Antibody Fv variants against a cyclophilin TM1367-like domain

The target was a cyclophilin TM1367-like domain-containing protein from Alphaproteobacteria.

Target sequence: MQKKIKIEFLNNFIIVELDNTDTAKEIWDACPIKSVTNTWGKEIYFETGIKVVKEKSAKDIINLGEIAFWVEGSSIAIGFGATPISKVDEIRLVTKANIIGKTKSDLSILEVVNSGEIVIVDRIY

Starting Fv, numbered sequentially along each chain: VH: EVQLVQSGAEVKKPGESLKISCKGSGYDVIKSSIGWVRQMPGKGLEWMGMIYFSFSVTYYSEKFKVQVTISADKSISTAYLQWSSLKASDTAMYYCARMIYKKGQTFDYWGQGTLVTVSS VL: DIVMTQTPLSLSVTPGQPASISCRSSQSLLDPPGPTKLHWYLQKPGQSPQLLIYEVSNRASGVPDRFSGSGSGTDFTLKISRVEAEDVGVYYCMQLKPGIATFGQGTKVEIK

Backbone model:
Amino acid sequence: MQKKIKIEFLNNFIIVELDNTDTAKEIWDACPIKSVTNTWGKEIYFETGIKVVKEKSAKDIINLGEIAFWVEGSSIAIGFGATPISKVDEIRLVTKANIIGKTKSDLSILEVVNSGEIVIVDRIY
Amino acid sequence: EVQLVQSGAEVKKPGESLKISCKGSGYDVIKSSIGWVRQMPGKGLEWMGMIYFSFSVTYYSEKFKVQVTISADKSISTAYLQWSSLKASDTAMYYCARMIYKKGQTFDYWGQGTLVTVSS
Amino acid sequence: DIVMTQTPLSLSVTPGQPASISCRSSQSLLDPPGPTKLHWYLQKPGQSPQLLIYEVSNRASGVPDRFSGSGSGTDFTLKISRVEAEDVGVYYCMQLKPGIATFGQGTKVEIK
Repeated sequence: MQKKIKIEFLNNFIIVELDNTDTAKEIWDACPIKSVTNTWGKEIYFETGIKVVKEKSAKDIINLGEIAFWVEGSSIAIGFGATPISKVDEIRLVTKANIIGKTKSDLSILEVVNSGEIVIVDRIY
Repeated sequence: EVQLVQSGAEVKKPGESLKISCKGSGYDVIKSSIGWVRQMPGKGLEWMGMIYFSFSVTYYSEKFKVQVTISADKSISTAYLQWSSLKASDTAMYYCARMIYKKGQTFDYWGQGTLVTVSS
Repeated sequence: DIVMTQTPLSLSVTPGQPASISCRSSQSLLDPPGPTKLHWYLQKPGQSPQLLIYEVSNRASGVPDRFSGSGSGTDFTLKISRVEAEDVGVYYCMQLKPGIATFGQGTKVEIK
């Protein structure tokens, strides 16, 4: 069965279809996760306390809808547009990050998310 | 106008319970958090913990984690700091302060303080 | 946990002269890609604390431009270019990690 999580912000949420990676499994097992958002251009990230290693498939330029895990910051990272280091229209993360899944949710809703908000991550059955 | 109004001064005996309050007004209280800060007589500021109204999520300093309970009633825009059994060492000024999302996660407005005196 | 150490703990300053307060953290406050969450507060005699500088160097609303903040990593400084009588009080640095804050011990500034 496809494992899904909900990432819930103050007024909105997204649904993420998790990959079968080791990082995605650790996120699933750690839910529910309660954290505080940070923003960096059109990227939201938040700490999880999860410790994993960088995976062979890690990348720093992602496609819209890919959900990343920033190993060095133990953080889920959601890039939805240009960051301060992006060139052209790319979604560029600060470093290579593990990809944990994908969302079909409309990510434009994240434009109103501020740094310092509560975010909740939990399993969907 | 942004305001944080705290409940009045308290004089208590060791072993008694206490719940003090901090009511926010003049801003979108639901999109904020309230932190609690202790200042013992003649001493500096100590962060005790905080609560976010939107999900009632609390964070505690390790020092205060088992000593106090932080709670909120969002229907009246009020945060609380509570002791089940006061000690003389709890004698202090207690401030609430708000954190809003747009000023770098910092305490930009403070309540007037609640003096708690615990003595025999 | 992060310990914040201020020096000096007390300052006596002639009116109109500069003052400088140091704040050192026990570990780096660099948080790339984000801003450093190091803030300064002033508590005037008999008053609640008030925000002075946020994120190292940004003055809070209504704060005179004689106040400035600087620093990076573990070493931070608050400067008052010309101390006035209204600047007396205790100055605190504070670091913030998500959900957890730590204050320095405070620096008392007096006019002599």

All structures and outcomes here were computed, and none was confirmed by experiment.

1. Heavy-chain Tyr59Gln replaced a CDR-H2 tyrosine that rested against target Val36. Bearing this substitution, the binder was predicted to bind less strongly than the starting design, which remained the reference for comparison. The variant could not be placed reliably on the target. A flexible, polar glutamine probably covered the hydrophobic valine less well than the ring had.

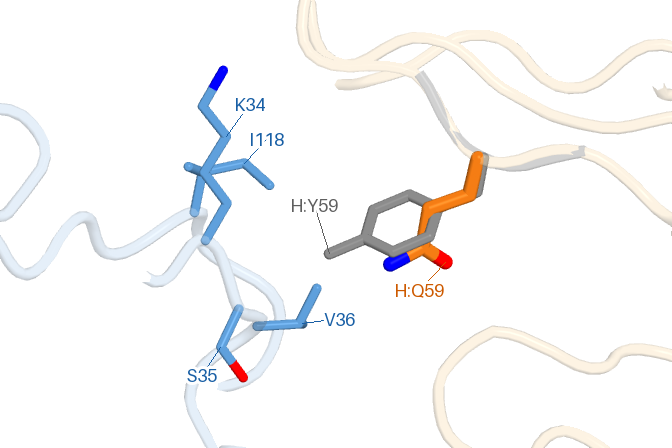
Heavy-chain Tyr59Gln is overlaid on the reference pose, with the old side chain in gray, the new one in orange and target Lys34, Ser35, Val36 and Ile118 in blue. These views use one predicted model apiece and draw its polar contacts as dashes; the description keeps to bonds found in a majority of the models.

2. Heavy-chain Tyr52Trp enlarged a CDR-H2 ring that lay across two target strand residues, Val36 and Ile118. The variant was predicted to bind worse and was dropped. Its binding geometry was uncertain, but the fused rings of tryptophan may have fitted poorly where tyrosine had sat.

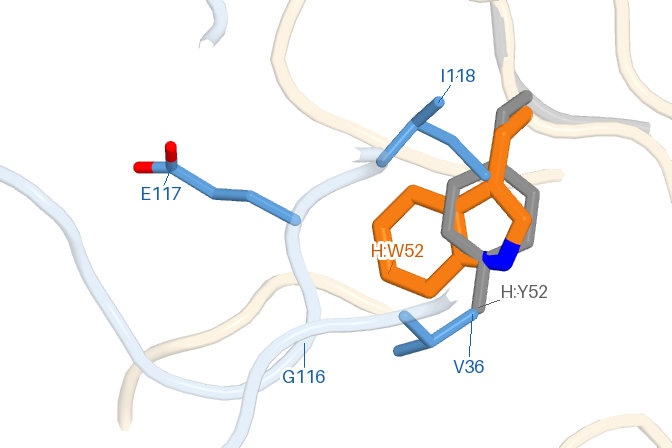
Heavy-chain Tyr52Trp is overlaid on the reference pose beside target Val36, Gly116, Glu117 and Ile118.

3. Heavy-chain Lys31Thr changed a CDR-H1 residue that leaned on Leu10 in a target loop. In this variant, the modelled interaction with the target was weakened, and lysine stayed. No dependable structure of the complex emerged. Lysine has a long hydrocarbon stem that can lie against a leucine, and the short, branched threonine may have lacked the reach.

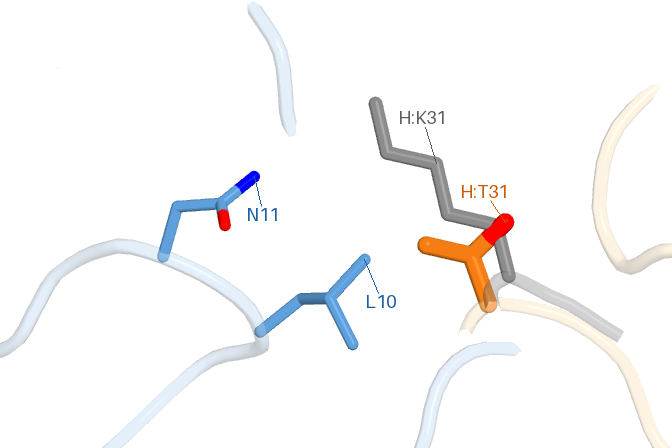
Heavy-chain Lys31Thr is superimposed on the reference pose near target Leu10 and Asn11.

4. Heavy-chain Ser54Gly in CDR-H2 was paired with light-chain Asp31Tyr in CDR-L1. The serine had grazed target Leu10 and Ile118, and the aspartate had just reached target Tyr45. The variant was expected to bind less avidly than the reference and was set aside. Neither new residue could be located with confidence. Glycine may have loosened its loop, or tyrosine may have crowded the interface, but the effects could not be separated.

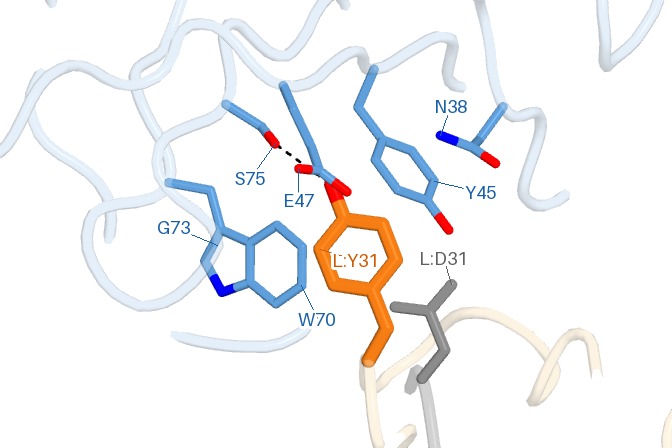
Light-chain Asp31Tyr is shown with target Asn38, Tyr45, Glu47 and Trp70.

5. Heavy-chain Tyr59Ile put an aliphatic side chain in place of the CDR-H2 ring that met target Val36. Predicted affinity declined, and the reference stood. The model gave no trustworthy arrangement for this complex. Since both glutamine and isoleucine fell short, the position probably depended on the shape and reach of tyrosine more than on hydrophobicity alone.

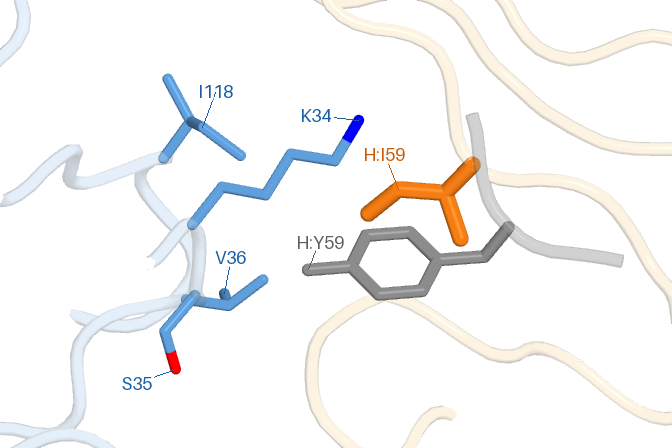
Heavy-chain Tyr59Ile is shown beside target Lys34, Ser35, Val36 and Ile118.

6. Light-chain Pro32Arg replaced a CDR-L1 proline that only brushed target Trp70. For predicted binding, the substitution was highly beneficial, and the variant became the reference. Arginine lay against target Tyr45 and Trp70. The backbone of neighboring light-chain Pro33 gained a hydrogen bond to target Tyr45, and heavy-chain Gln105 settled against target Ser115. The long stem and flat, cationic tip of arginine suit aromatic surfaces, and removing a proline may also have let the loop adjust.

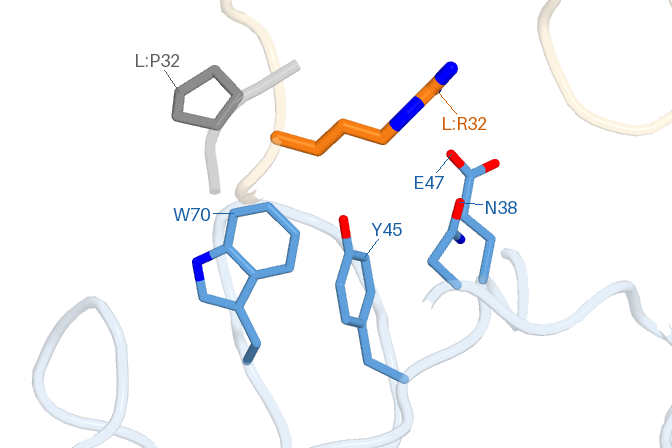
Light-chain Pro32Arg is shown among target Asn38, Tyr45, Glu47 and Trp70.

7. Light-chain Pro98Asn changed a CDR-L3 proline that sat against target Val36. With this substitution, the binder was predicted to bind more strongly, and it was carried forward as the reference. Asparagine contacted target Glu47 instead and formed a hydrogen bond with it. An amide is a good donor to a carboxylate, and that pairing apparently outweighed the lost nonpolar contact.

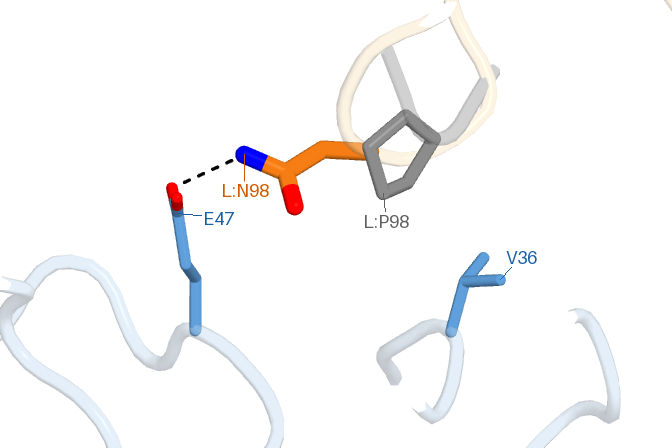
Light-chain Pro98Asn is shown with target Val36 and Glu47.

8. Light-chain Pro33Trp and Asn98Ser were made together. In CDR-L1, Pro33 had nestled among target Trp40, Tyr45, Trp70 and Val94, with a backbone hydrogen bond to Tyr45; in CDR-L3, Asn98 had bonded to target Glu47. The variant was predicted to bind far worse and was discarded. Its position on the target was unresolved. Tryptophan was plausibly too large for the space around the proline, and serine may have been too short to reach the glutamate, though neither was tested alone.

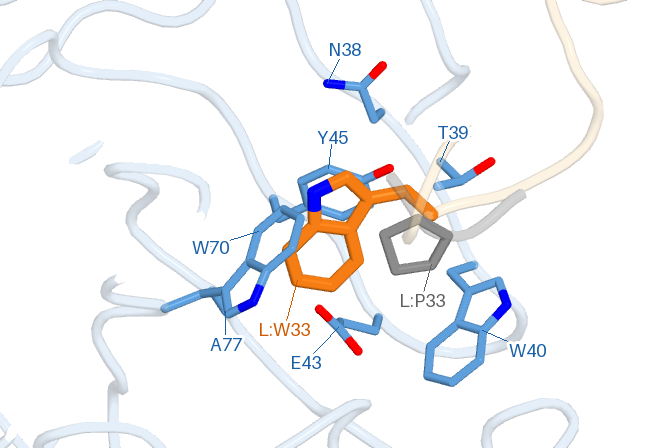
Light-chain Pro33Trp is overlaid on the reference pose among target Trp40, Glu43, Tyr45 and Trp70.

9. Heavy-chain Tyr101Asp and Lys102Gly altered adjacent CDR-H3 residues. The tyrosine had covered target Asn114, Gly116 and Glu117, while the lysine had no consistent partner. In this variant, the computed interaction was weakened, so the pair was not adopted. Asp101 sat close to the like charge of target Glu117. Gly102 made a main-chain hydrogen bond with the backbone of target Ser115, and light-chain Lys37 gained a hydrogen bond to target Asn38. Repulsion and the loss of the ring probably cost more than those bonds returned.

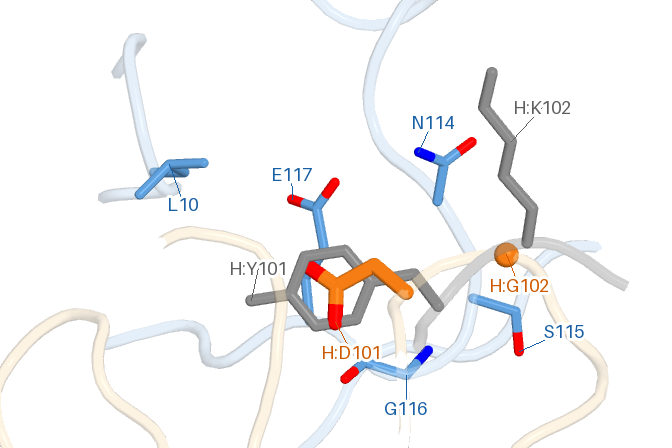
Heavy-chain Tyr101Asp and Lys102Gly are shown beside target Asn114, Ser115, Gly116 and Glu117.

10. Light-chain Asp31Lys in CDR-L1 and Gly99Ala in CDR-L3 replaced residues that made glancing contact with target Trp70 and Val36, respectively. The variant was expected to bind much less avidly than the reference and was not kept. The new lysine formed a hydrogen bond to target Asn38, and alanine still only skimmed Val36. Meanwhile, light-chain Arg32 lost its packing against target Tyr45, as did heavy-chain Gln105 against target Ser115. A positive charge beside Arg32, or the loss of a flexible glycine, may have shifted the loops, but the contacts did not fully explain so large a loss.

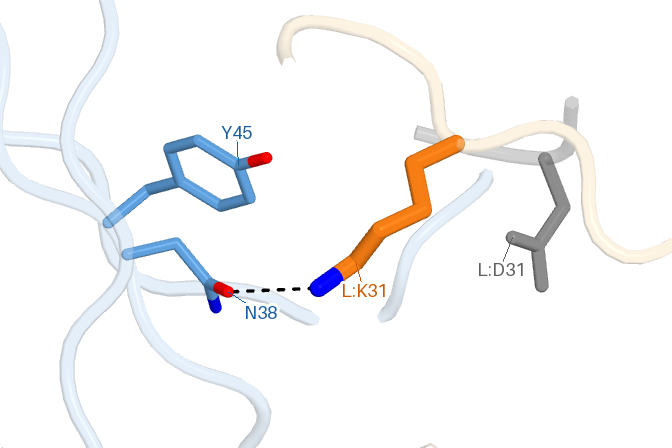
Light-chain Asp31Lys is shown with target Asn38 and Tyr45.

11. Heavy-chain Tyr52Arg and Tyr101Phe changed the CDR-H2 ring on target Val36 and Ile118 and the CDR-H3 ring on target Asn114, Gly116 and Glu117. Predicted affinity declined sharply, and both tyrosines were retained. No reliable contacts could be assigned. Placing a charge on a hydrophobic patch seemed a likelier cause than removing a hydroxyl, although the pairing left that open.

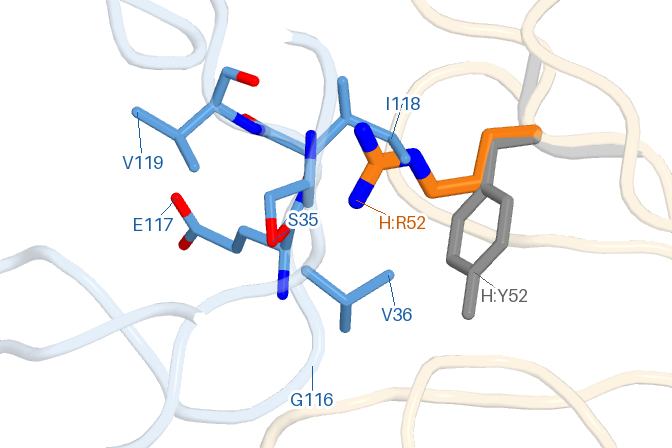
Heavy-chain Tyr52Arg is superimposed on the reference pose near target Val36, Gly116, Glu117 and Ile118.

12. Heavy-chain Tyr52His exchanged the CDR-H2 tyrosine spanning target Val36 and Ile118 for another aromatic residue. For modelled binding, this was severely detrimental, and the reference was unchanged. The variant found no well-defined placement. Histidine is smaller and more polar than tyrosine and probably covered the two aliphatic side chains poorly.

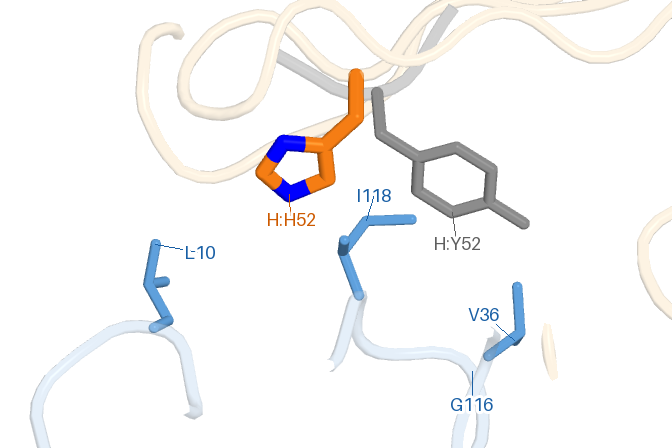
Heavy-chain Tyr52His is shown with target Leu10, Val36, Gly116 and Ile118.

13. Heavy-chain Lys102Gly in CDR-H3 was combined with light-chain Lys97Arg in CDR-L3. The former lysine had no lasting target contact, and the latter only just reached target Glu47. Bearing both substitutions, the binder was predicted to bind more strongly and became the reference. Arg97 formed a salt bridge with Glu47, and Gly102 again bonded backbone to backbone with target Ser115. Heavy-chain Ile30 came to rest on target Leu10, and light-chain Lys37 gained a hydrogen bond to target Asn38. Arginine's reach and glycine's flexibility may both have helped, but neither was isolated. The result also suggested that Tyr101Asp had been the liability in variant 9.

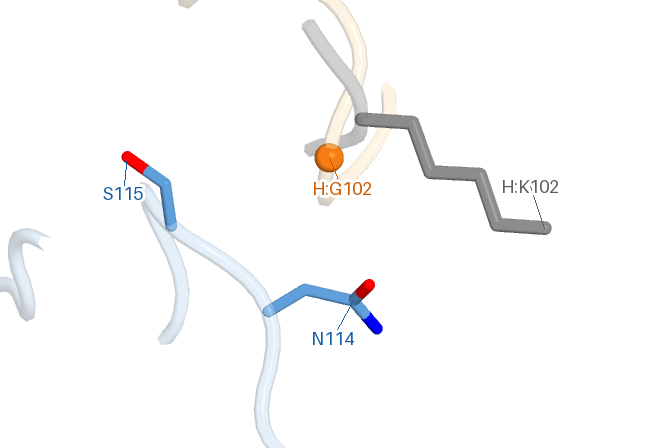
Heavy-chain Lys102Gly is shown beside target Asn114 and Ser115.

14. Heavy-chain Tyr52Leu placed a branched hydrocarbon at the CDR-H2 position that contacted target Val36 and Ile118. The variant was computed to bind far worse and was dropped. How it would sit on the target remained unclear. Together with the tryptophan and histidine results, this implied that the site favored the particular size and shape of tyrosine, and that neither hydrophobicity nor aromaticity was enough.

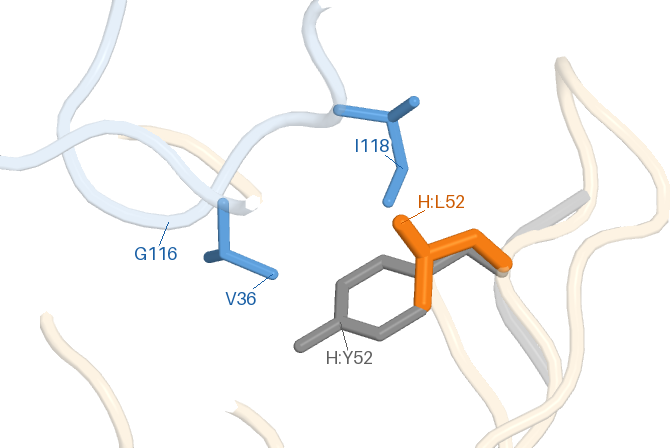
Heavy-chain Tyr52Leu is overlaid on the reference pose beside target Val36, Gly116 and Ile118.

15. Light-chain Pro33Tyr and Lys37Arg both lay in CDR-L1. The proline had contacted target Trp40, Tyr45, Trp70 and Val94, and the lysine had donated a hydrogen bond to target Asn38. In this variant, the predicted interaction was greatly weakened, and the reference was kept. The modelled complex was too uncertain to interpret. As in variant 8, a bulky ring at position 33 may have crowded the target's aromatic cluster, but the arginine could also have contributed.

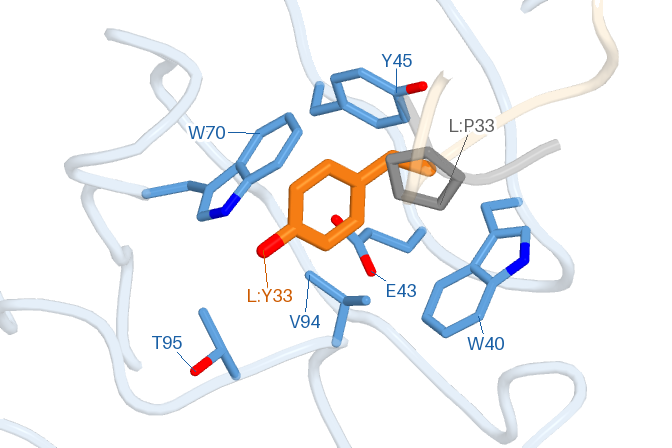
Light-chain Pro33Tyr is superimposed on the reference pose among target Trp40, Tyr45, Trp70 and Val94.

The best design was variant 13, which carried heavy-chain Lys102Gly and light-chain Pro32Arg, Lys97Arg and Pro98Asn. It was predicted to bind far better than the starting design, through a confidently modelled interface. In that complex, light-chain Arg32 lay against target Trp70 and formed its own salt bridge with target Glu47. Light-chain Asn98 still touched Glu47 but directed its hydrogen bond to target Ser35.

Final sequence: VH: EVQLVQSGAEVKKPGESLKISCKGSGYDVIKSSIGWVRQMPGKGLEWMGMIYFSFSVTYYSEKFKVQVTISADKSISTAYLQWSSLKASDTAMYYCARMIYGKGQTFDYWGQGTLVTVSS VL: DIVMTQTPLSLSVTPGQPASISCRSSQSLLDRPGPTKLHWYLQKPGQSPQLLIYEVSNRASGVPDRFSGSGSGTDFTLKISRVEAEDVGVYYCMQLRNGIATFGQGTKVEIK

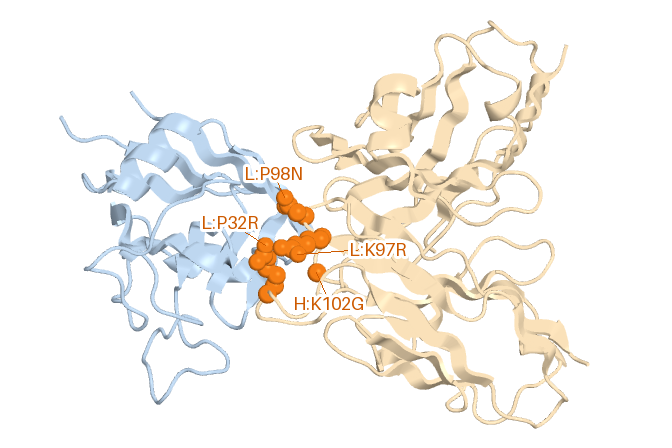
The whole final complex is shown with the target in pale blue, the binder in pale orange and the side chains that differ from the start as orange spheres.

On the heavy chain, the predictions favored tyrosine at position 52 over target Val36 and Ile118, tyrosine at 59 on Val36, and lysine at 31 against target Leu10. Heavy-chain Phe55 and Val57 extended the packing around target Ile118 but were never varied. Along target Asn114 to Glu117, the preferred design used heavy-chain Tyr101 for coverage and Gly102 and Gln105 for hydrogen bonds.

On the light chain, the predictions favored a compact proline at 33 in the target's aromatic cluster, lysine at 37 beside target Asn38, and cationic or hydrogen-bonding side chains at 32, 97 and 98 around target Glu47. They argued against replacing heavy-chain Tyr52 or Tyr59 or shortening heavy-chain Lys31. On the weaker evidence of paired substitutions, they also disfavored large rings at light-chain 33, replacement of light-chain Asp31, and an acidic residue facing target Glu117.